# Tuning a minibinder against a restriction endonuclease

The target is a restriction endonuclease, or possibly one domain of it: MHKMTKATAIPQSVKVVVWARDNHQCVICGSPAGAPVAHVVRRSQGGKGIEQNIVTLCPLCHRLYDEGPLRDRERIYVRLVTHMKAFYPDWNREDMIYRKGAISC

The starting design is a 94-residue minibinder: SLEEYLKLAREFLELLEKRQGLEFTEEQIEEAMKELREYIEKNPEALKSREGRKKPLIRFILQAARKAAKEKGKEFSSEALKKLLEFVHERISQ

Computed backbone of the complex, before any changes:
């Protein structure tokens, strides 16, 4: 648990780069009210706090992605992956997931 | 034009060297520039819009920064990289 919390937390250095990468805007709607704190692969699923997995979303888009209807979450996911592949061509979901050192963890 | 875009990309590599204390070999520069040229040649629509010009350039800068930092075993300055990326958004304006 402690190691996963550290691996999925977002360092300030990552937030700084992601904020600039995303032009200070929500990547879904363009809102300037975005923050560079959204995991593309969710933190609860082991999504790492690395720049390749962090994106800028406004509160509304962030909530829709976290808690919205499945159709909307899937549509947003596709758009986020497309966005990430523009910057990281070898992007893949498995690389974004923290893997425990032991299976029992 | 493609040649003007590539010249701009090379200028950003030079800024990355200066601000991050990195040194690229001529081979590294040629490889990075070749990759960018090939991408734009296969995706010529990129030059037609502001966002189409920004994203490949940002990718180019990020890739170069990570590759050079990995070879030196150092973490790059996130603040310097932030400023360089902000310059991309400012320089690629209509």
């Amino acid at each position: 648990m402690h190691k996963m919390t550290k691996a999925t937390a977002i360092p300030q250095s990552v937030k700084v780069v992601v904020w600039a990468r995303d032009n200070h805007q929500c990547v879904i709607c363009g809102s300037p009210a975005g923050a560079p704190v959204a995991h593309v692969v969710r933190r609860s699923q082991g999504g790492k706090g690395i720049e390749q997995n962090i994106v800028t979303l406004c509160p509304l888009c962030h909530r829709l992605y976290d808690e919205g209807p499945l159709r909307d979450r899937e549509r947003i996911y596709v758009r986020l992956v497309t966005h990430m592949k523009a910057f990281y061509p070898d992007w893949n979901r498995e690389d974004m997931i923290y893997r425990k050192g032991a299976i029992s963890c | 034009s493609l040649e003007e875009y590539l010249k701009l990309a090379r200028e950003f590599l030079e800024l990355l060297e200066k601000r991050q204390g990195l040194e690229f070999t001529e081979e590294q520069i040629e490889e990075a520039m070749k990759e960018l040229r090939e991408y734009i040649e296969k995706n010529p629509e990129a030059l037609k819009s502001r966002e189409g010009r920004k994203k490949p350039l940002i990718r180019f800068i990020l890739q170069a920064a990570r590759k050079a930092a990995k070879e030196k075993g150092k973490e790059f300055s996130s603040e310097a990289l932030k400023k360089l990326l902000e310059f991309v958004h400012e320089r690629i304006s209509q």

The site spans two helical stretches of the target and their neighbouring loops. One offers Ser13, Val16, Val17, Ala20 and Arg21, followed by Asn23 and His24, and mostly meets the binder's fifth helix. The other offers Phe87, followed by Tyr88 and Pro89, and meets the fourth.

All structures and outcomes here come from computation, with nothing measured experimentally. Each mutant is built from and compared with the reference, the best design so far.

## 1. Position 81

How does phenylalanine in place of Leu81 rank for predicted binding? Far below the reference. Leucine rests against the target's Val17, whereas the mutant has no reliable bound arrangement. The aromatic ring may be too bulky for this spot.

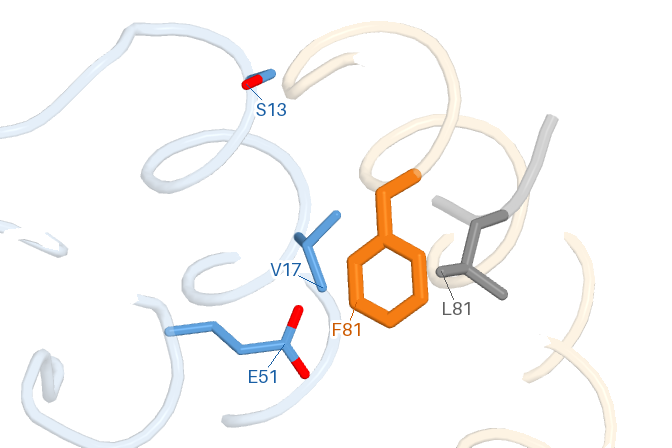
Phenylalanine (orange) in place of Leu81 (gray), laid onto the reference pose, with target Ser13, Val17 and Glu51 in blue. The close-ups each come from a single predicted structure, whose polar contacts are dashed; a bond that most other predictions lack is treated as absent in the text.

## 2. Position 55

Is any binding penalty predicted from serine in place of Lys55? Yes, a large one. Lysine lies against the target's Phe87, and with serine the binder's placement becomes uncertain. Lysine's long hydrocarbon stem probably covers the ring in a way serine cannot.

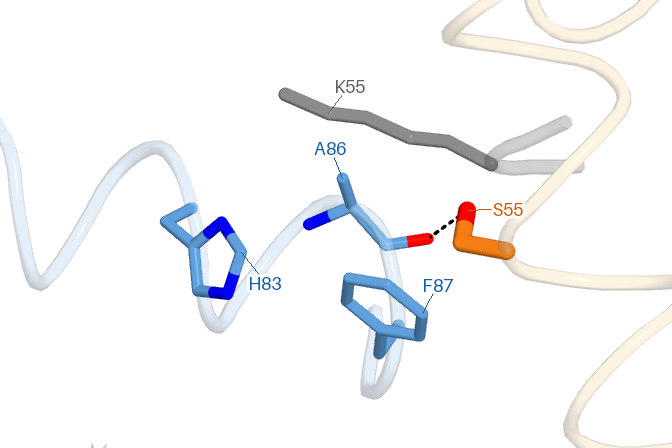
Serine in place of Lys55, with target His83, Ala86 and Phe87.

## 3. Position 58

With leucine in place of Ile58, would the modelled complex be more or less stable? Much less stable. Isoleucine also touches the target's Phe87, and the mutant finds no convincing fit. These side chains are isomers, which suggests that the position of the branch matters.

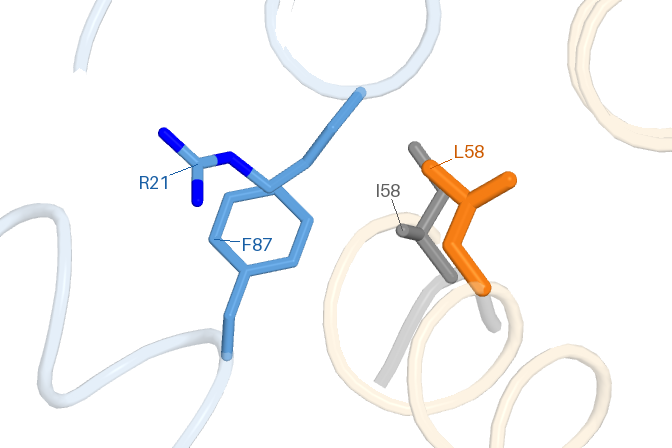
Leucine in place of Ile58, with target Arg21 and Phe87.

## 4. Position 89

Does serine in place of His89 do anything to predicted binding? Yes, it weakens it sharply. Histidine hydrogen-bonds to the target's backbone at Ala20 and leans on its Asn23. The mutant cannot be placed with confidence, perhaps because serine is too short to reach either.

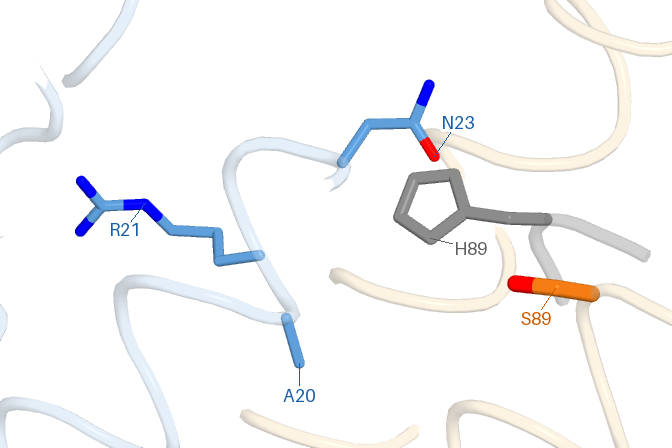
Serine in place of His89, with target Ala20, Arg21 and Asn23.

## 5. Position 78

Where does proline in place of Ser78 stand in predicted binding? Above the reference. Serine touches only the target's Ser13, while proline reaches Val16 too. Its nonpolar ring plausibly suits the valine better than a hydroxyl does. This mutant becomes the reference.

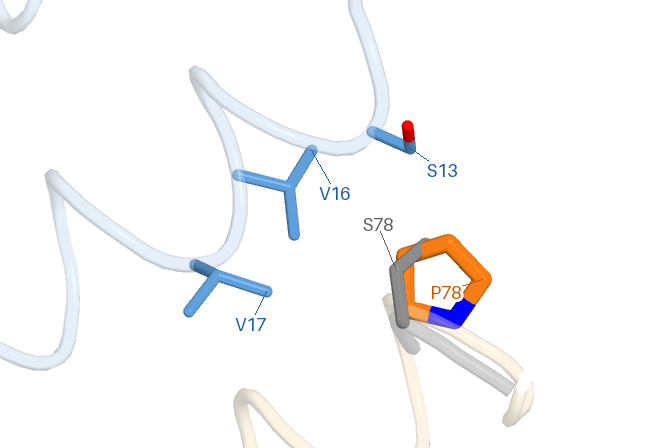
Proline in place of Ser78, with target Ser13, Val16 and Val17.

## 6. Position 89

Does asparagine in place of His89 carry a predicted binding cost? Yes, a heavy one. In this reference, histidine hydrogen-bonds to the target's backbone at both Ala20 and Arg21 and touches Asn23. Asparagine can form hydrogen bonds too, yet no dependable complex emerges, so polarity alone seems insufficient.

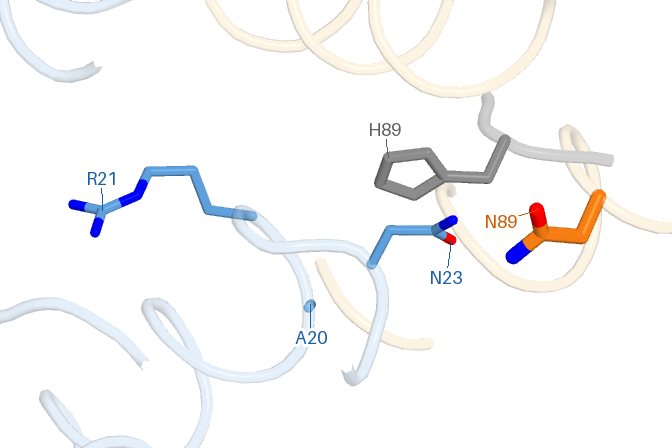
Asparagine in place of His89, with target Ala20, Arg21 and Asn23.

## 7. Position 63

Would asparagine in place of Gln63 make the computed complex more or less stable? Less stable. Glutamine just grazes the target's Pro89, and asparagine, one carbon shorter, keeps no lasting contact. Losing so faint a touch may be only part of the explanation.

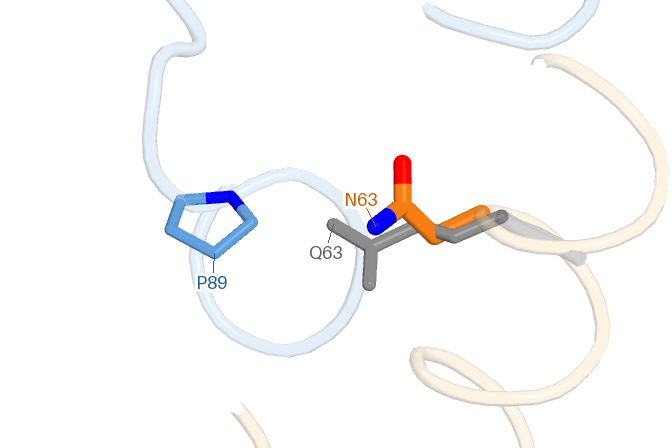
Asparagine in place of Gln63, with target Pro89.

## 8. Position 82

Does tryptophan in place of Lys82 affect modelled binding at all? Yes, it weakens it greatly. Lysine lies across the target's Val16 and Ala20, but the mutant has no clear docking position. A rigid double ring may not fit where a flexible chain does.

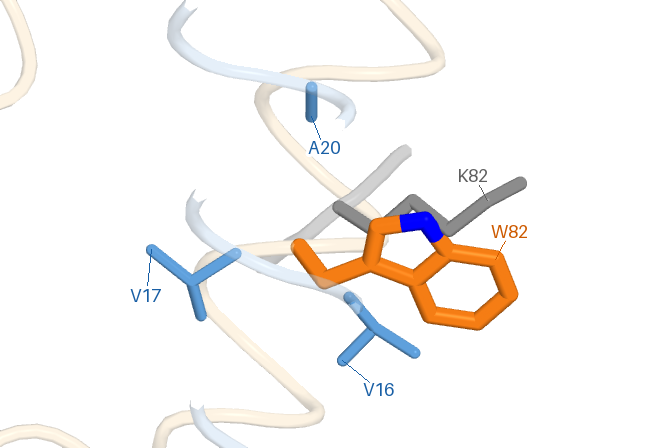
Tryptophan in place of Lys82, with target Val16, Val17 and Ala20.

## 9. Position 62

How should phenylalanine in place of Leu62 be ranked for expected binding? Far below the reference. Leucine nestles against the target's Tyr88. Aromatic rings can pair well, but this mutant yields no trustworthy complex, possibly because the space suits leucine's particular shape.

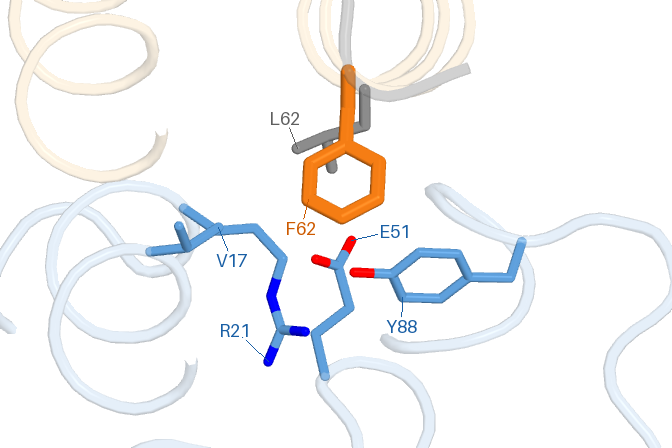
Phenylalanine in place of Leu62, laid onto the reference pose, with target Val17, Arg21, Glu51 and Tyr88.

## 10. Position 51

Any predicted binding penalty from glutamine in place of the binder's Glu51? None; it's a bonus. Neither side chain holds a contact with the target, although the binder's Arg66 now meets the target's Tyr88. Removing a negative charge may act indirectly, but the contacts don't show how. Gln51 joins Pro78 in the reference.

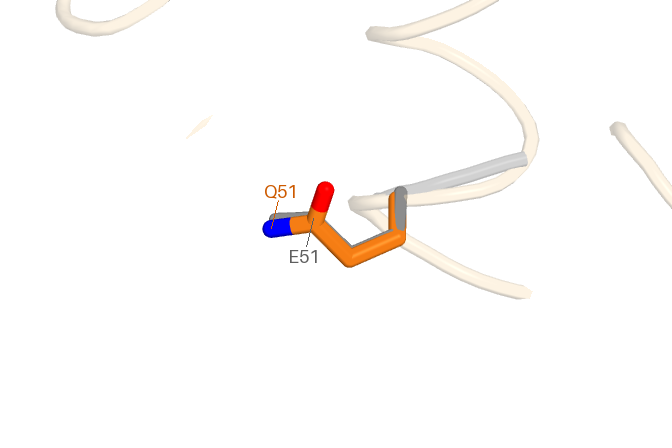
Glutamine in place of the binder's Glu51, with no target residue near enough to draw.

## 11. Position 58

If leucine in place of Ile58 went into this updated binder, would the predicted complex be more or less stable? Much less stable, again. Isoleucine still sits against the target's Phe87, and leucine again leaves the docking unresolved. The repeat strengthens the case that shape matters here.

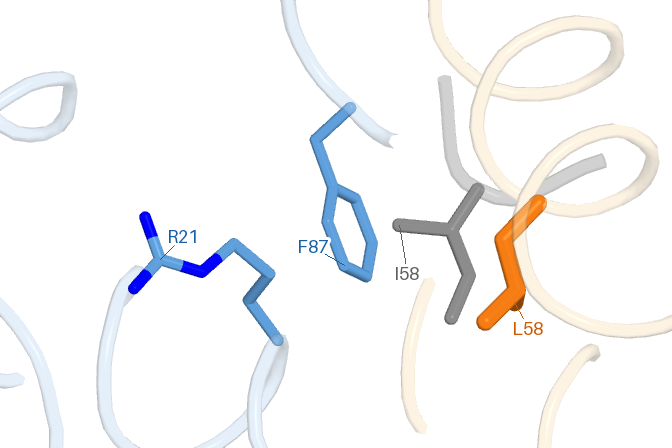
Leucine in place of Ile58, with target Arg21 and Phe87.

## 12. Position 62

Does isoleucine in place of Leu62 change computed binding? Yes, it weakens it severely. Leucine here touches the target's Arg21 and Tyr88, while the mutant settles into no credible arrangement. Both a larger ring and an equal-sized isomer fare badly, which points to a need for leucine's shape.

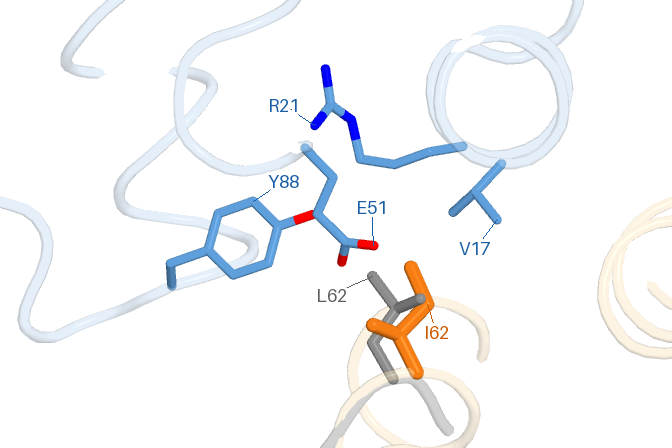
Isoleucine in place of Leu62, with target Val17, Arg21, Glu51 and Tyr88.

## 13. Position 82

Where does alanine in place of Lys82 rank for predicted binding? Far above the reference. Alanine keeps lysine's contact with the target's Val16 and gives up Ala20. Elsewhere, the binder's Leu62 gains the target's Phe87, while its Arg59 loses a hydrogen bond to the target's Ala86 backbone and its Arg66 leaves Tyr88.

Given the tryptophan result, a small side chain may let the helices seat better, even at the price of some contacts. Ala82 is carried forward.

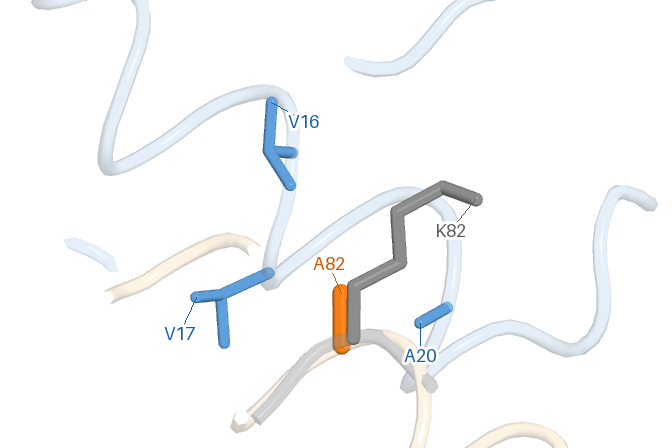
Alanine in place of Lys82, with target Val16, Val17 and Ala20.

## 14. Position 89

Is a binding penalty expected from asparagine in place of His89 in this new reference? Yes, there is one. Asparagine touches the target's Asn23 and hydrogen-bonds to it, but histidine's bonds to the backbone of Ala20 and Arg21 are gone. The new bond apparently does not make up for them.

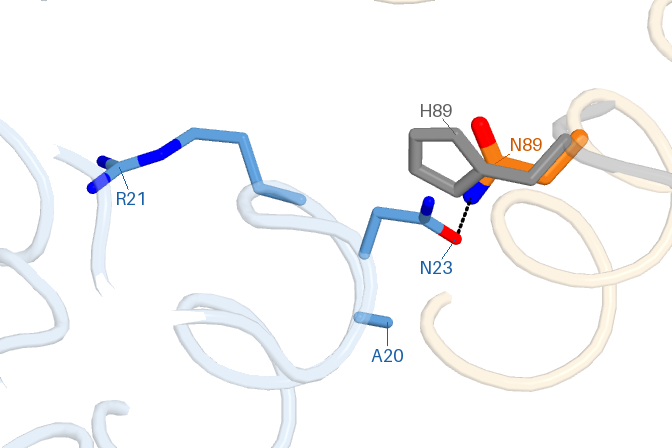
Asparagine in place of His89, with target Ala20, Arg21 and Asn23.

## 15. Position 85

Would isoleucine in place of Leu85 leave the modelled complex more or less stable? Far less stable. Leucine spans the target's Ala20 and Arg21, whereas isoleucine meets only Ala20, probably because it branches nearer the backbone. The binder's Arg59 regains its hydrogen bond to the target's Ala86 backbone, without rescuing the mutant.

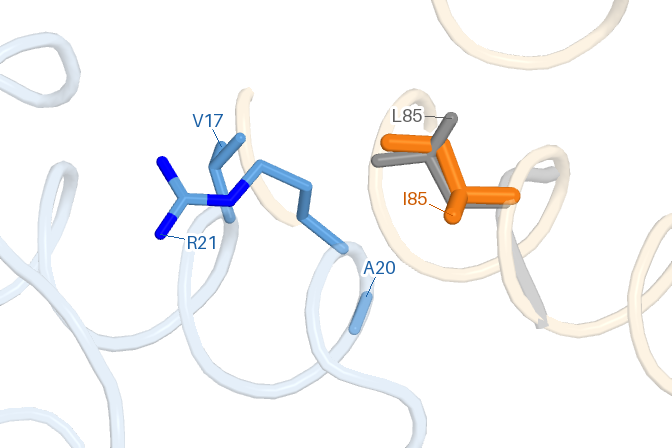
Isoleucine in place of Leu85, with target Val17, Ala20 and Arg21.

## 16. Position 65

Does glycine in place of Ala65 do anything to predicted binding? Not really, it's about neutral. Neither residue makes a persistent contact with the target, which may be why the methyl group goes unmissed. The reference keeps alanine.

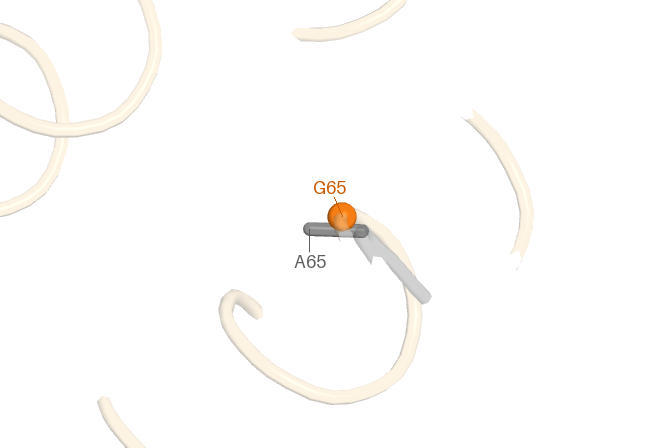
Glycine in place of Ala65, with no target residue near enough to draw.

## What this target wants

The best design carries three mutations, giving it Gln51, Pro78 and Ala82, and is predicted to bind far better than the starting design, with a confidently modelled interface.

Its sequence is: SLEEYLKLAREFLELLEKRQGLEFTEEQIEEAMKELREYIEKNPEALKSRQGRKKPLIRFILQAARKAAKEKGKEFSPEALAKLLEFVHERISQ

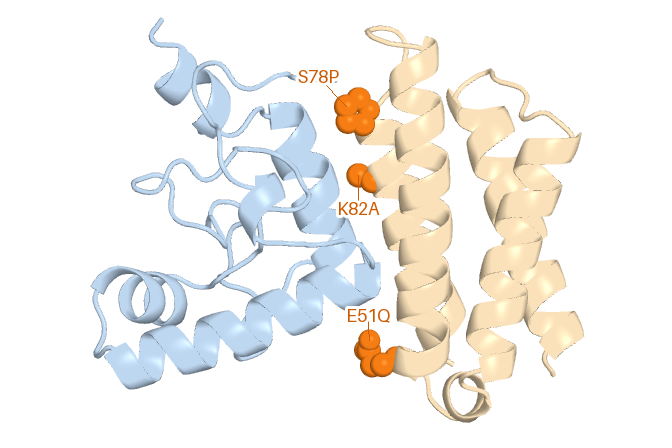
The final complex, with the target pale blue, the binder pale orange and the mutated side chains as orange spheres.

On the binder's fourth helix, the predictions favor surrounding the target's Phe87 with Lys55, Ile58, Arg59 and Leu62, the last also touching the target's Arg21 and Tyr88. They prefer a long side chain at 55, isoleucine at 58 and leucine at 62; Arg59 is untested. Glutamine is preferred to asparagine at 63 and, away from the interface, to glutamate at 51.

On the fifth helix, they favor proline at 78 beside the target's Ser13, leucine at 81 against Val17, a small alanine at 82 against Val16, and leucine at 85 across Ala20 and Arg21. Hydrogen bonds complete the interface, from the binder's His89 to the target's backbone and from its untested Glu86 to the target's His24.

The predictions argue against bulky aromatics at 62, 81 and 82, against shortening 55 or 89, and against treating leucine and isoleucine as interchangeable at 58, 62 or 85.